Scientist: A methionine lies amid the helices of this site, in a greasy patch bordered by acidic side chains. It belongs to Arabidopsis thaliana BAG family molecular chaperone regulator 2, and the binder is an 83-residue minibinder.

The target sequence is: GPGSSSKAISDISFQVERLAGQLSAFDTVIGKGGKVEEKNLENLMEMLMNQLVKLDAISGDGDVKLKKKMQEERLHKYVEALDLLKIKNS

The starting binder is: SIEEVRRFIAEAREVIEKIDAKNAEARGLVEEYEEYERELEEVLADHESSDSSEEAELEFAKAHRKFRLFILIALAKVKQANQ

Co-folded model of the target and the binder:
């Protein structure tokens, strides 16, 4: 029901914030000319995509729909940023 | 009785309609797969025919990731349907 969908989105939102922190850390290292282990970048990509898969399974109207769209837009921006970071790190 | 037979026909019709709806959903996934595959093949062909540039590698990486994401979502849907 609505309560279950709202909790699922809240759980996803928490994970997205954590993953954004990891992305920011990798961006900083690579931006300063450092290297990040490729498997760590691949792991972050997998975790980001898994959140998108979870979001795709959530349906709802009103507030749920708005929050879902917001997190989807954030995640898409993050995976695109990571695409570039993987190339810069290679 | 005739009424019992008519009720059975109505119930059977409902089952057949549900099967048809599932088949339509599956055909939709196949069509979507074909679109992603076509996009990836085009980007791959462009990548093979051009100098290796950051822009070209980025476009290839994006296309590959989009394809991977679609596959993950499709697999999740199939797993859900089998439970």

Colleague: That is the target's M49, and the binder's third helix lies across it. All structures and binding effects here are predicted, not measured, and could be mistaken.

Scientist: Each mutant builds on the best design so far and is compared with it. What about changing the binder's E to D at position 54, K to R at 77 and Q to R at 80?

Colleague: Predicted binding is improved, and all three changes carry forward. Both arginines form salt bridges with the target's D56, which K77 only grazed, and R80 also rests on the target's A57. D54 stays peripheral. The charge pairing probably helps, though no change is isolated.

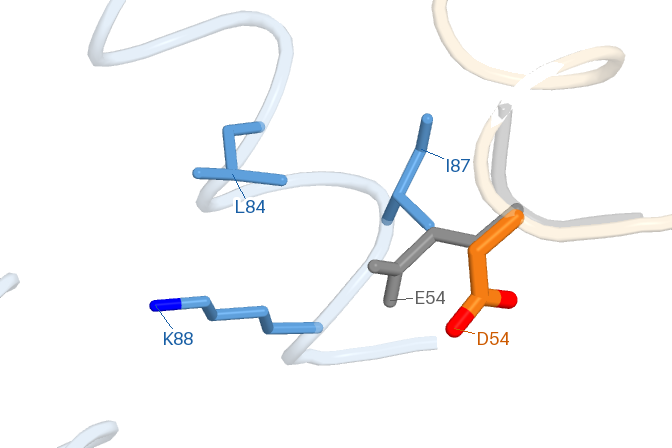
E to D at position 54 near target L84, I87 and K88, with the old side chain gray, the new orange and target residues blue. Throughout, dashed lines are the polar contacts of just the one model drawn; some don't hold up in repeat predictions, and the text doesn't count them.

Scientist: And L to I at position 58, L to V at 72, R to N at 77 and R to F at 80?

Colleague: This is expected to reduce affinity sharply. The mutant has no reliable placement on the target. Losing both arginines that pair with target D56 is a plausible cause, but the leucines against target L84 and M49 change too.

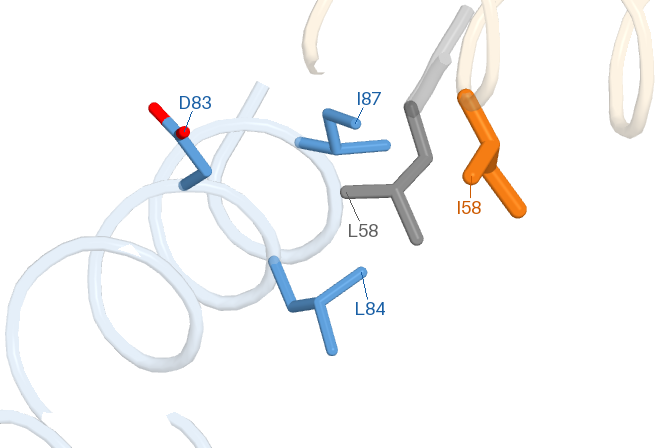
L to I at position 58, with target D83, L84 and I87.

Scientist: Suppose we take L to I at position 58, R to A at 65, L to Q at 69 and R to A at 77?

Colleague: That is computed to be highly unfavorable, and the binding mode becomes uncertain. Binder R65 lay along target M45 and V79 while pairing with D83; alanine can do neither. Glutamine also brings a polar group where leucine covered target M49 and L52.

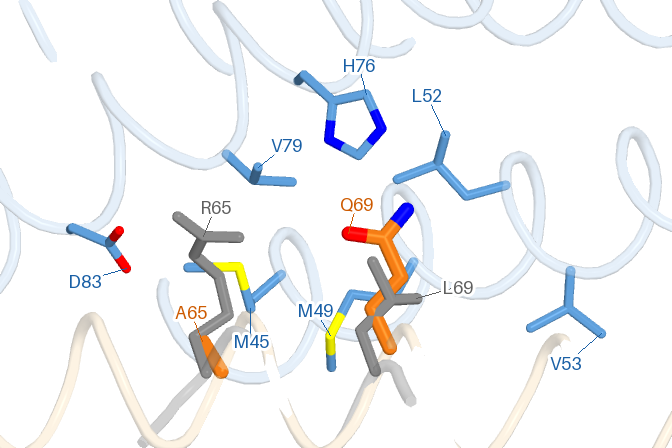
R to A at position 65 and L to Q at 69, overlaid on the earlier pose, with target M45, M49, L52, V79 and D83.

Scientist: How about A to G at position 76, R to M at 77 and R to L at 80?

Colleague: Predicted binding is greatly reduced. None of the new residues keeps a steady contact, and binder I73 loses target V53. Hydrophobic side chains cannot replace the salt bridges to target D56, and glycine may loosen the helix.

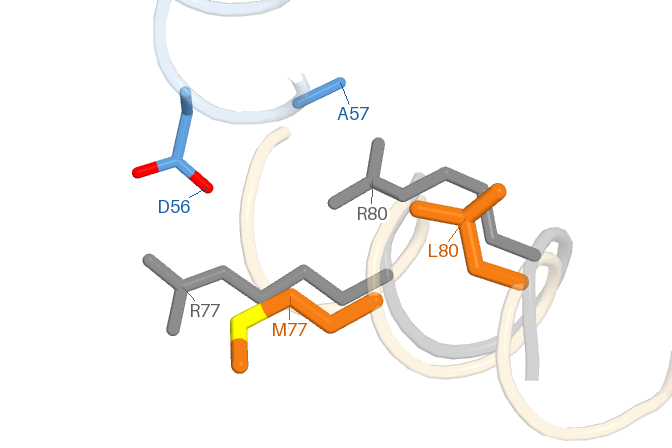
R to L at position 80 and R to M at 77, with target D56 and A57.

Scientist: What follows from E to T at position 57, K to N at 62 and L to V at 69?

Colleague: A large drop in affinity is expected. Asparagine only brushes target D83, where lysine lay against it with a complementary charge. Threonine meets target I87 and valine still reaches M49 and L52, so contacts explain only part. Both branch near the backbone, which helices tend to disfavor.

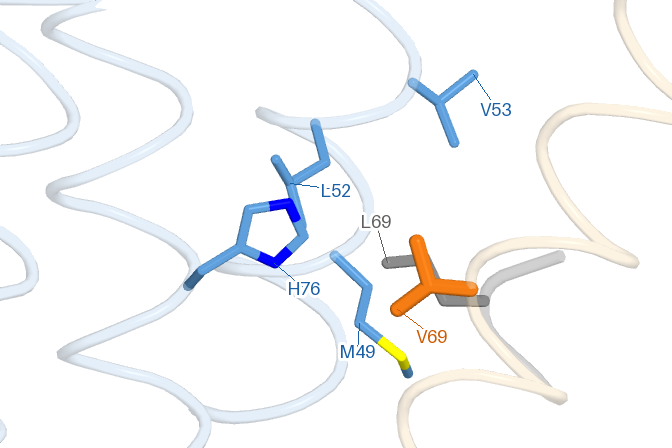
L to V at position 69, with target M49, L52, V53 and H76.

Scientist: Consider E to P at position 57, L to M at 58, R to K at 65 and R to K at 77.

Colleague: The set is computed to be very unfavorable, leaving no dependable pose. Proline may disrupt the binding helix. The lysines keep their charge but lack arginine's broad hydrogen-bonding group for target D83 and D56.

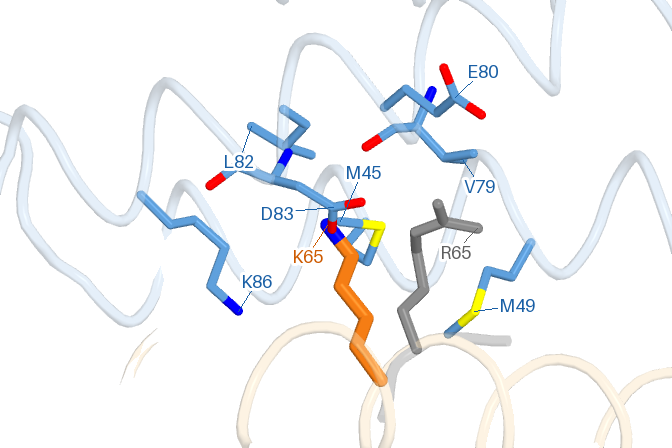
R to K at position 65, superimposed on the earlier pose, with target M45, V79 and D83.

Scientist: What of S to G at position 52, K to R at 62, R to Q at 68 and L to A at 72?

Colleague: Predicted binding is essentially unchanged, so these are not kept. Position 62 trades packing on target D83 for a salt bridge with E80. Position 68 loses its bridge to target E42, and 72 leaves M49. Gains and losses may cancel, while the loop glycine makes no steady contact.

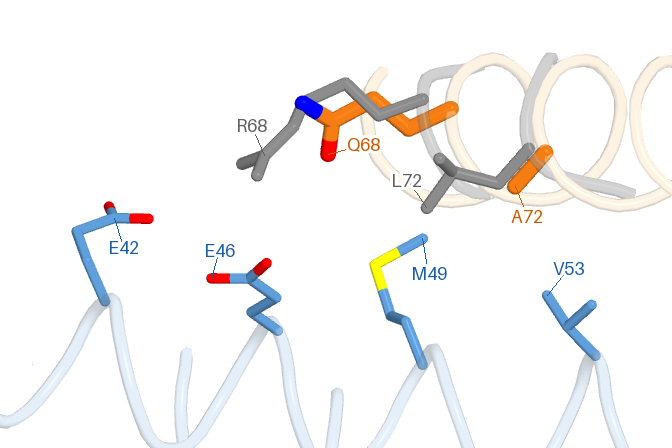
R to Q at position 68 and L to A at 72, with target E42, M49 and V53.

Scientist: And R to E at position 65, A to N at 76 and R to I at 80?

Colleague: Affinity is expected to be much reduced, with no trustworthy pose. Glutamate would face the target's D83 with the same charge, and isoleucine cannot pair with its D56. Either could contribute.

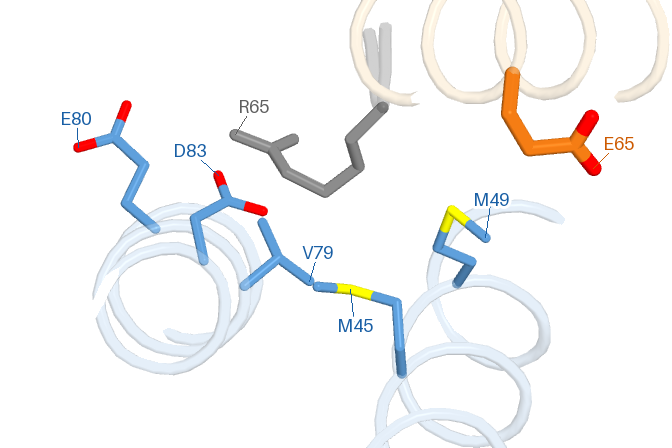
R to E at position 65, laid over the earlier pose, with target M45, V79, E80 and D83.

Scientist: How does the binder fare with H to F at position 47, D to P at 51, A to L at 61 and L to A at 72?

Colleague: This is expected to enhance affinity, and all four are kept. Alanine 61 hardly reached target D83, whereas leucine packs against K86 and I87, and binder E57 settles against I87 too. That added coverage is the likeliest reason, since 47 and 51 make no steady contact and 72 gives up target M49.

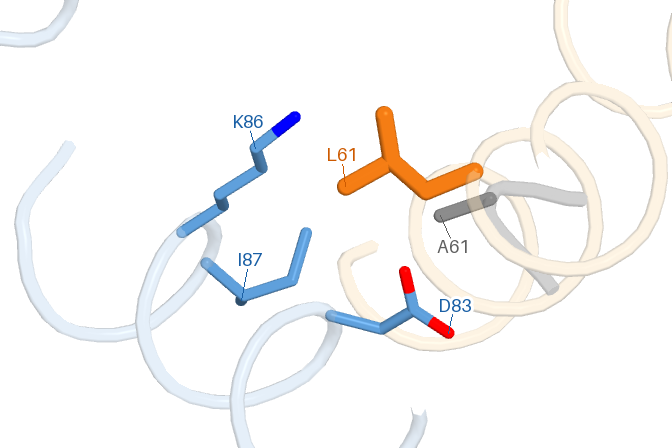
A to L at position 61, with target D83, K86 and I87.

Scientist: Then L to W at position 61, K to Y at 62, R to F at 65 and R to K at 77?

Colleague: Predicted binding is reduced by a wide margin, and the placement is unreliable. The aromatic rings may crowd the interface, and they remove positive charge beside target D83.

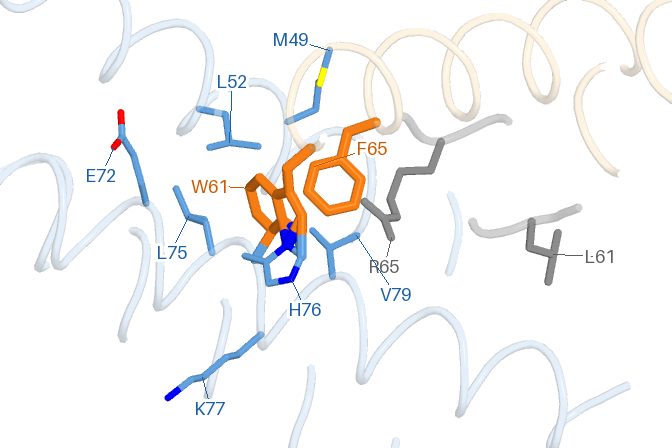
R to F at position 65 and L to W at 61, with target M49, L52, H76 and V79.

Scientist: What about E to R at position 14, E to K at 57 and K to R at 62?

Colleague: The combination is computed to be about neutral and is set aside. Binder R62 and R65 both gain salt bridges to target E80, K57 still touches target I87, and R14 has no steady partner. The contacts don't explain why no benefit appears.

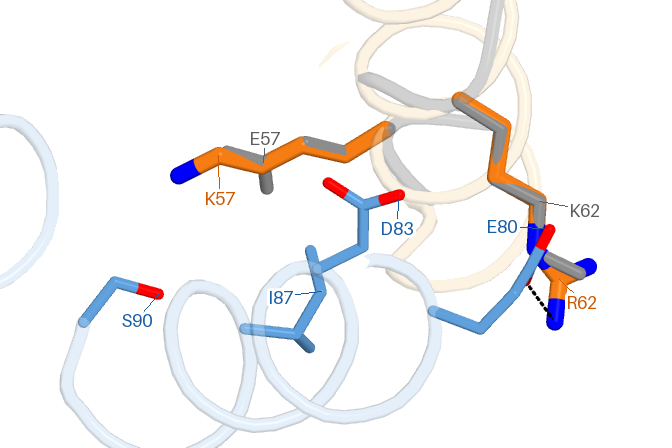
K to R at position 62 and E to K at 57, with target E80, D83 and I87.

Scientist: Take L to I at position 58, L to A at 61, L to M at 69 and R to E at 80.

Colleague: That is computed to be strongly unfavorable, with no convincing pose. Alanine is probably too short to cover target K86 and I87, and glutamate would repel target D56. The subtler changes at 58 and 69 cannot be judged separately.

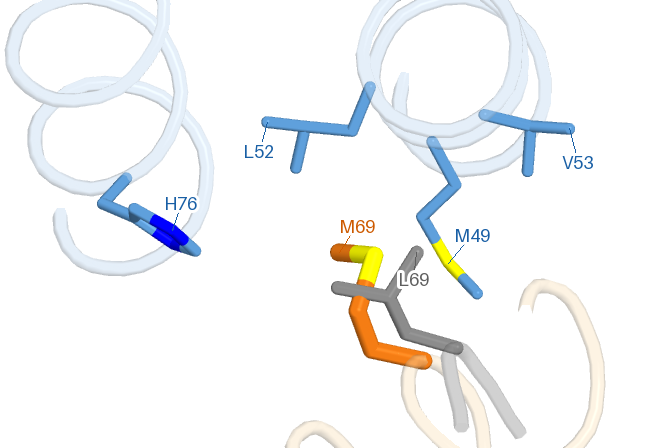
L to M at position 69, with target M49, L52, V53 and H76.

Scientist: And S to M at position 1, E to R at 14 and K to R at 62?

Colleague: Predicted binding is improved, making this the best design so far. Binder R62 and R65 again pair with target E80, while positions 1 and 14 have no steady contact. Compared with the similar neutral mutant, this one keeps binder E57 and adds M1, so the bridges may help but cannot be the whole explanation.

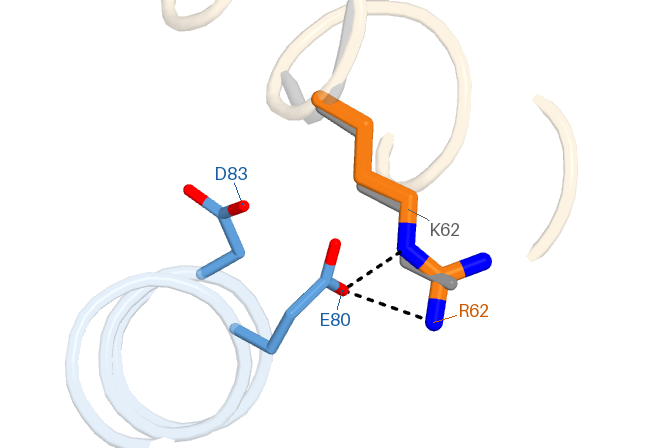
K to R at position 62, with target E80 and D83.

Scientist: What happens with L to F at position 58, R to Y at 65 and L to V at 69?

Colleague: These are expected to reduce affinity substantially. F58 and V69 keep their predecessors' partners. Tyrosine packs against target M49, L52 and V79 and hydrogen-bonds to H76, but the salt bridges to E80 and D83 vanish. The new contacts apparently do not compensate.

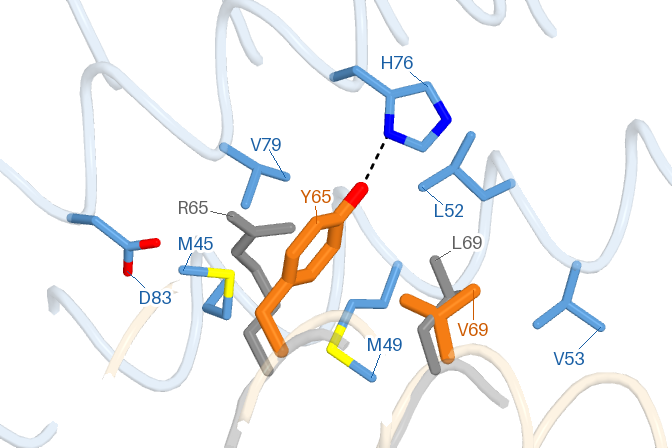
R to Y at position 65 and L to V at 69, with target M49, L52, H76, V79 and D83.

Scientist: How about E to K at position 57, R to Q at 68 and R to L at 77?

Colleague: Predicted binding is much reduced. The bridges from 68 to target E42 and from 77 to target D56 disappear, and binder R65 switches from target E80 to E42. Both other changes appeared in neutral mutants, which casts suspicion on the leucine without isolating it.

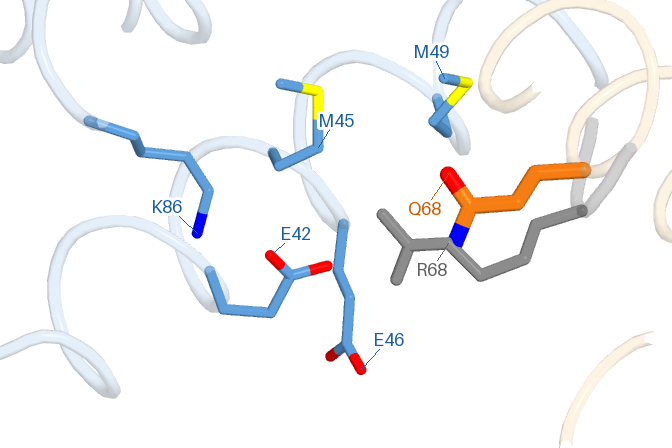
R to Q at position 68, with target E42, M49 and K86.

Scientist: Suppose E to K at position 57, R to H at 62, L to T at 69 and I to V at 73?

Colleague: A steep loss of affinity is expected, and the pose is uncertain. Histidine, mostly uncharged, is a weaker partner for target E80. Threonine and valine offer less hydrophobic surface to target M49, L52 and V53.

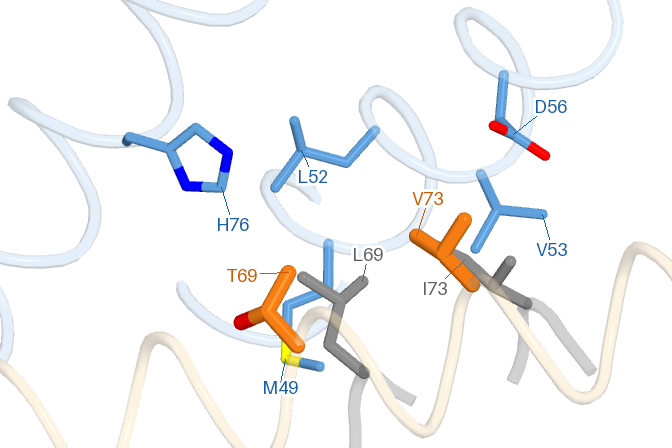
L to T at position 69 and I to V at 73, with target M49, L52, V53 and D56.

Scientist: And E to S at position 57, L to V at 61 and R to F at 68?

Colleague: This is computed to be unfavorable, though less severely. Serine and valine both lose target I87, as does binder D54. Phenylalanine keeps target M49 but cannot pair with E42, and binder R65 loses target E80. Thinner packing and lost charge pairs probably both matter.

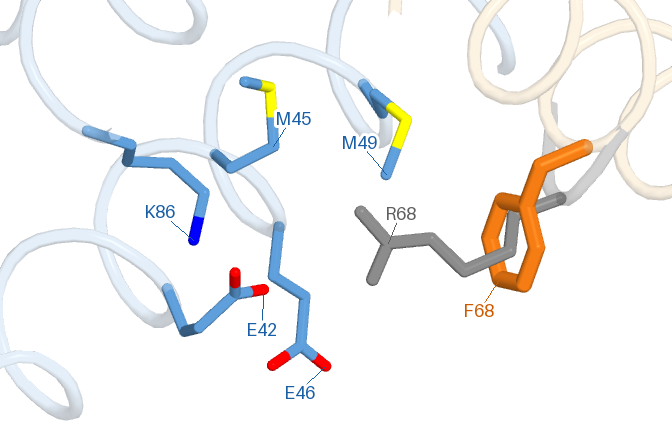
R to F at position 68, with target E42, M45 and M49.

Scientist: What about R to K at position 27, S to E at 49 and F to A at 67?

Colleague: Predicted binding is about unchanged, and these are not kept. None of these binder positions steadily touches the target, before or after.

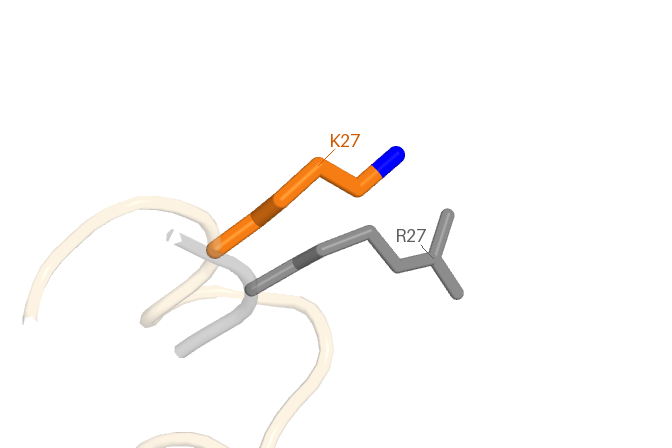
R to K at position 27, with no target residue near enough to draw.

Scientist: Which design comes out best overall?

Colleague: The one that adds M1, R14 and R62 to the earlier retained changes. Its predicted binding is greatly improved over the start, with a confidently modelled interface.

Its sequence is: MIEEVRRFIAEARRVIEKIDAKNAEARGLVEEYEEYERELEEVLADFESSPSSDEAELEFLRAHRKFRLFIAIALARVKRANQ

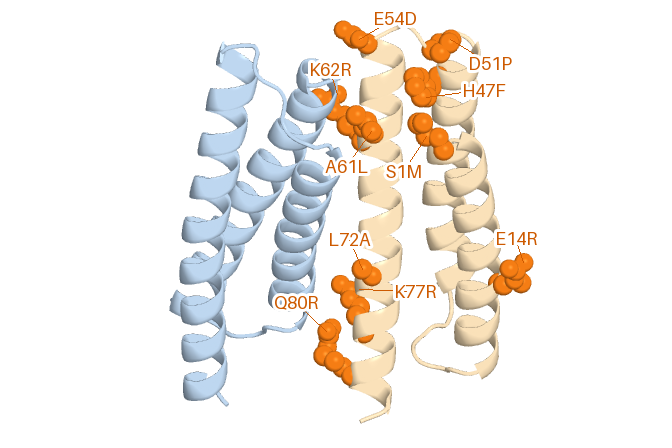
The final complex, with the target pale blue, the binder pale orange and side chains differing from the start as orange spheres.

Scientist: So what does this target want from a binder?

Colleague: The predictions favor a helix with hydrophobic packing flanked by arginines. Binder L69 and I73 cover target M49, L52 and V53, while binder L58 and L61 cover the patch around target I87. Binder R65 lies along target M45 and V79 and pairs with E80 and D83. Arginine at 62 also meets target E80, those at 77 and 80 meet D56, and the more dispensable one at 68 meets E42.

Because changes come in groups, individual roles remain inferences. Still, the predictions argue against acidic or uncharged replacements at binder positions 65, 77 and 80, smaller or polar residues at 61 and 69, and proline within the binding helix.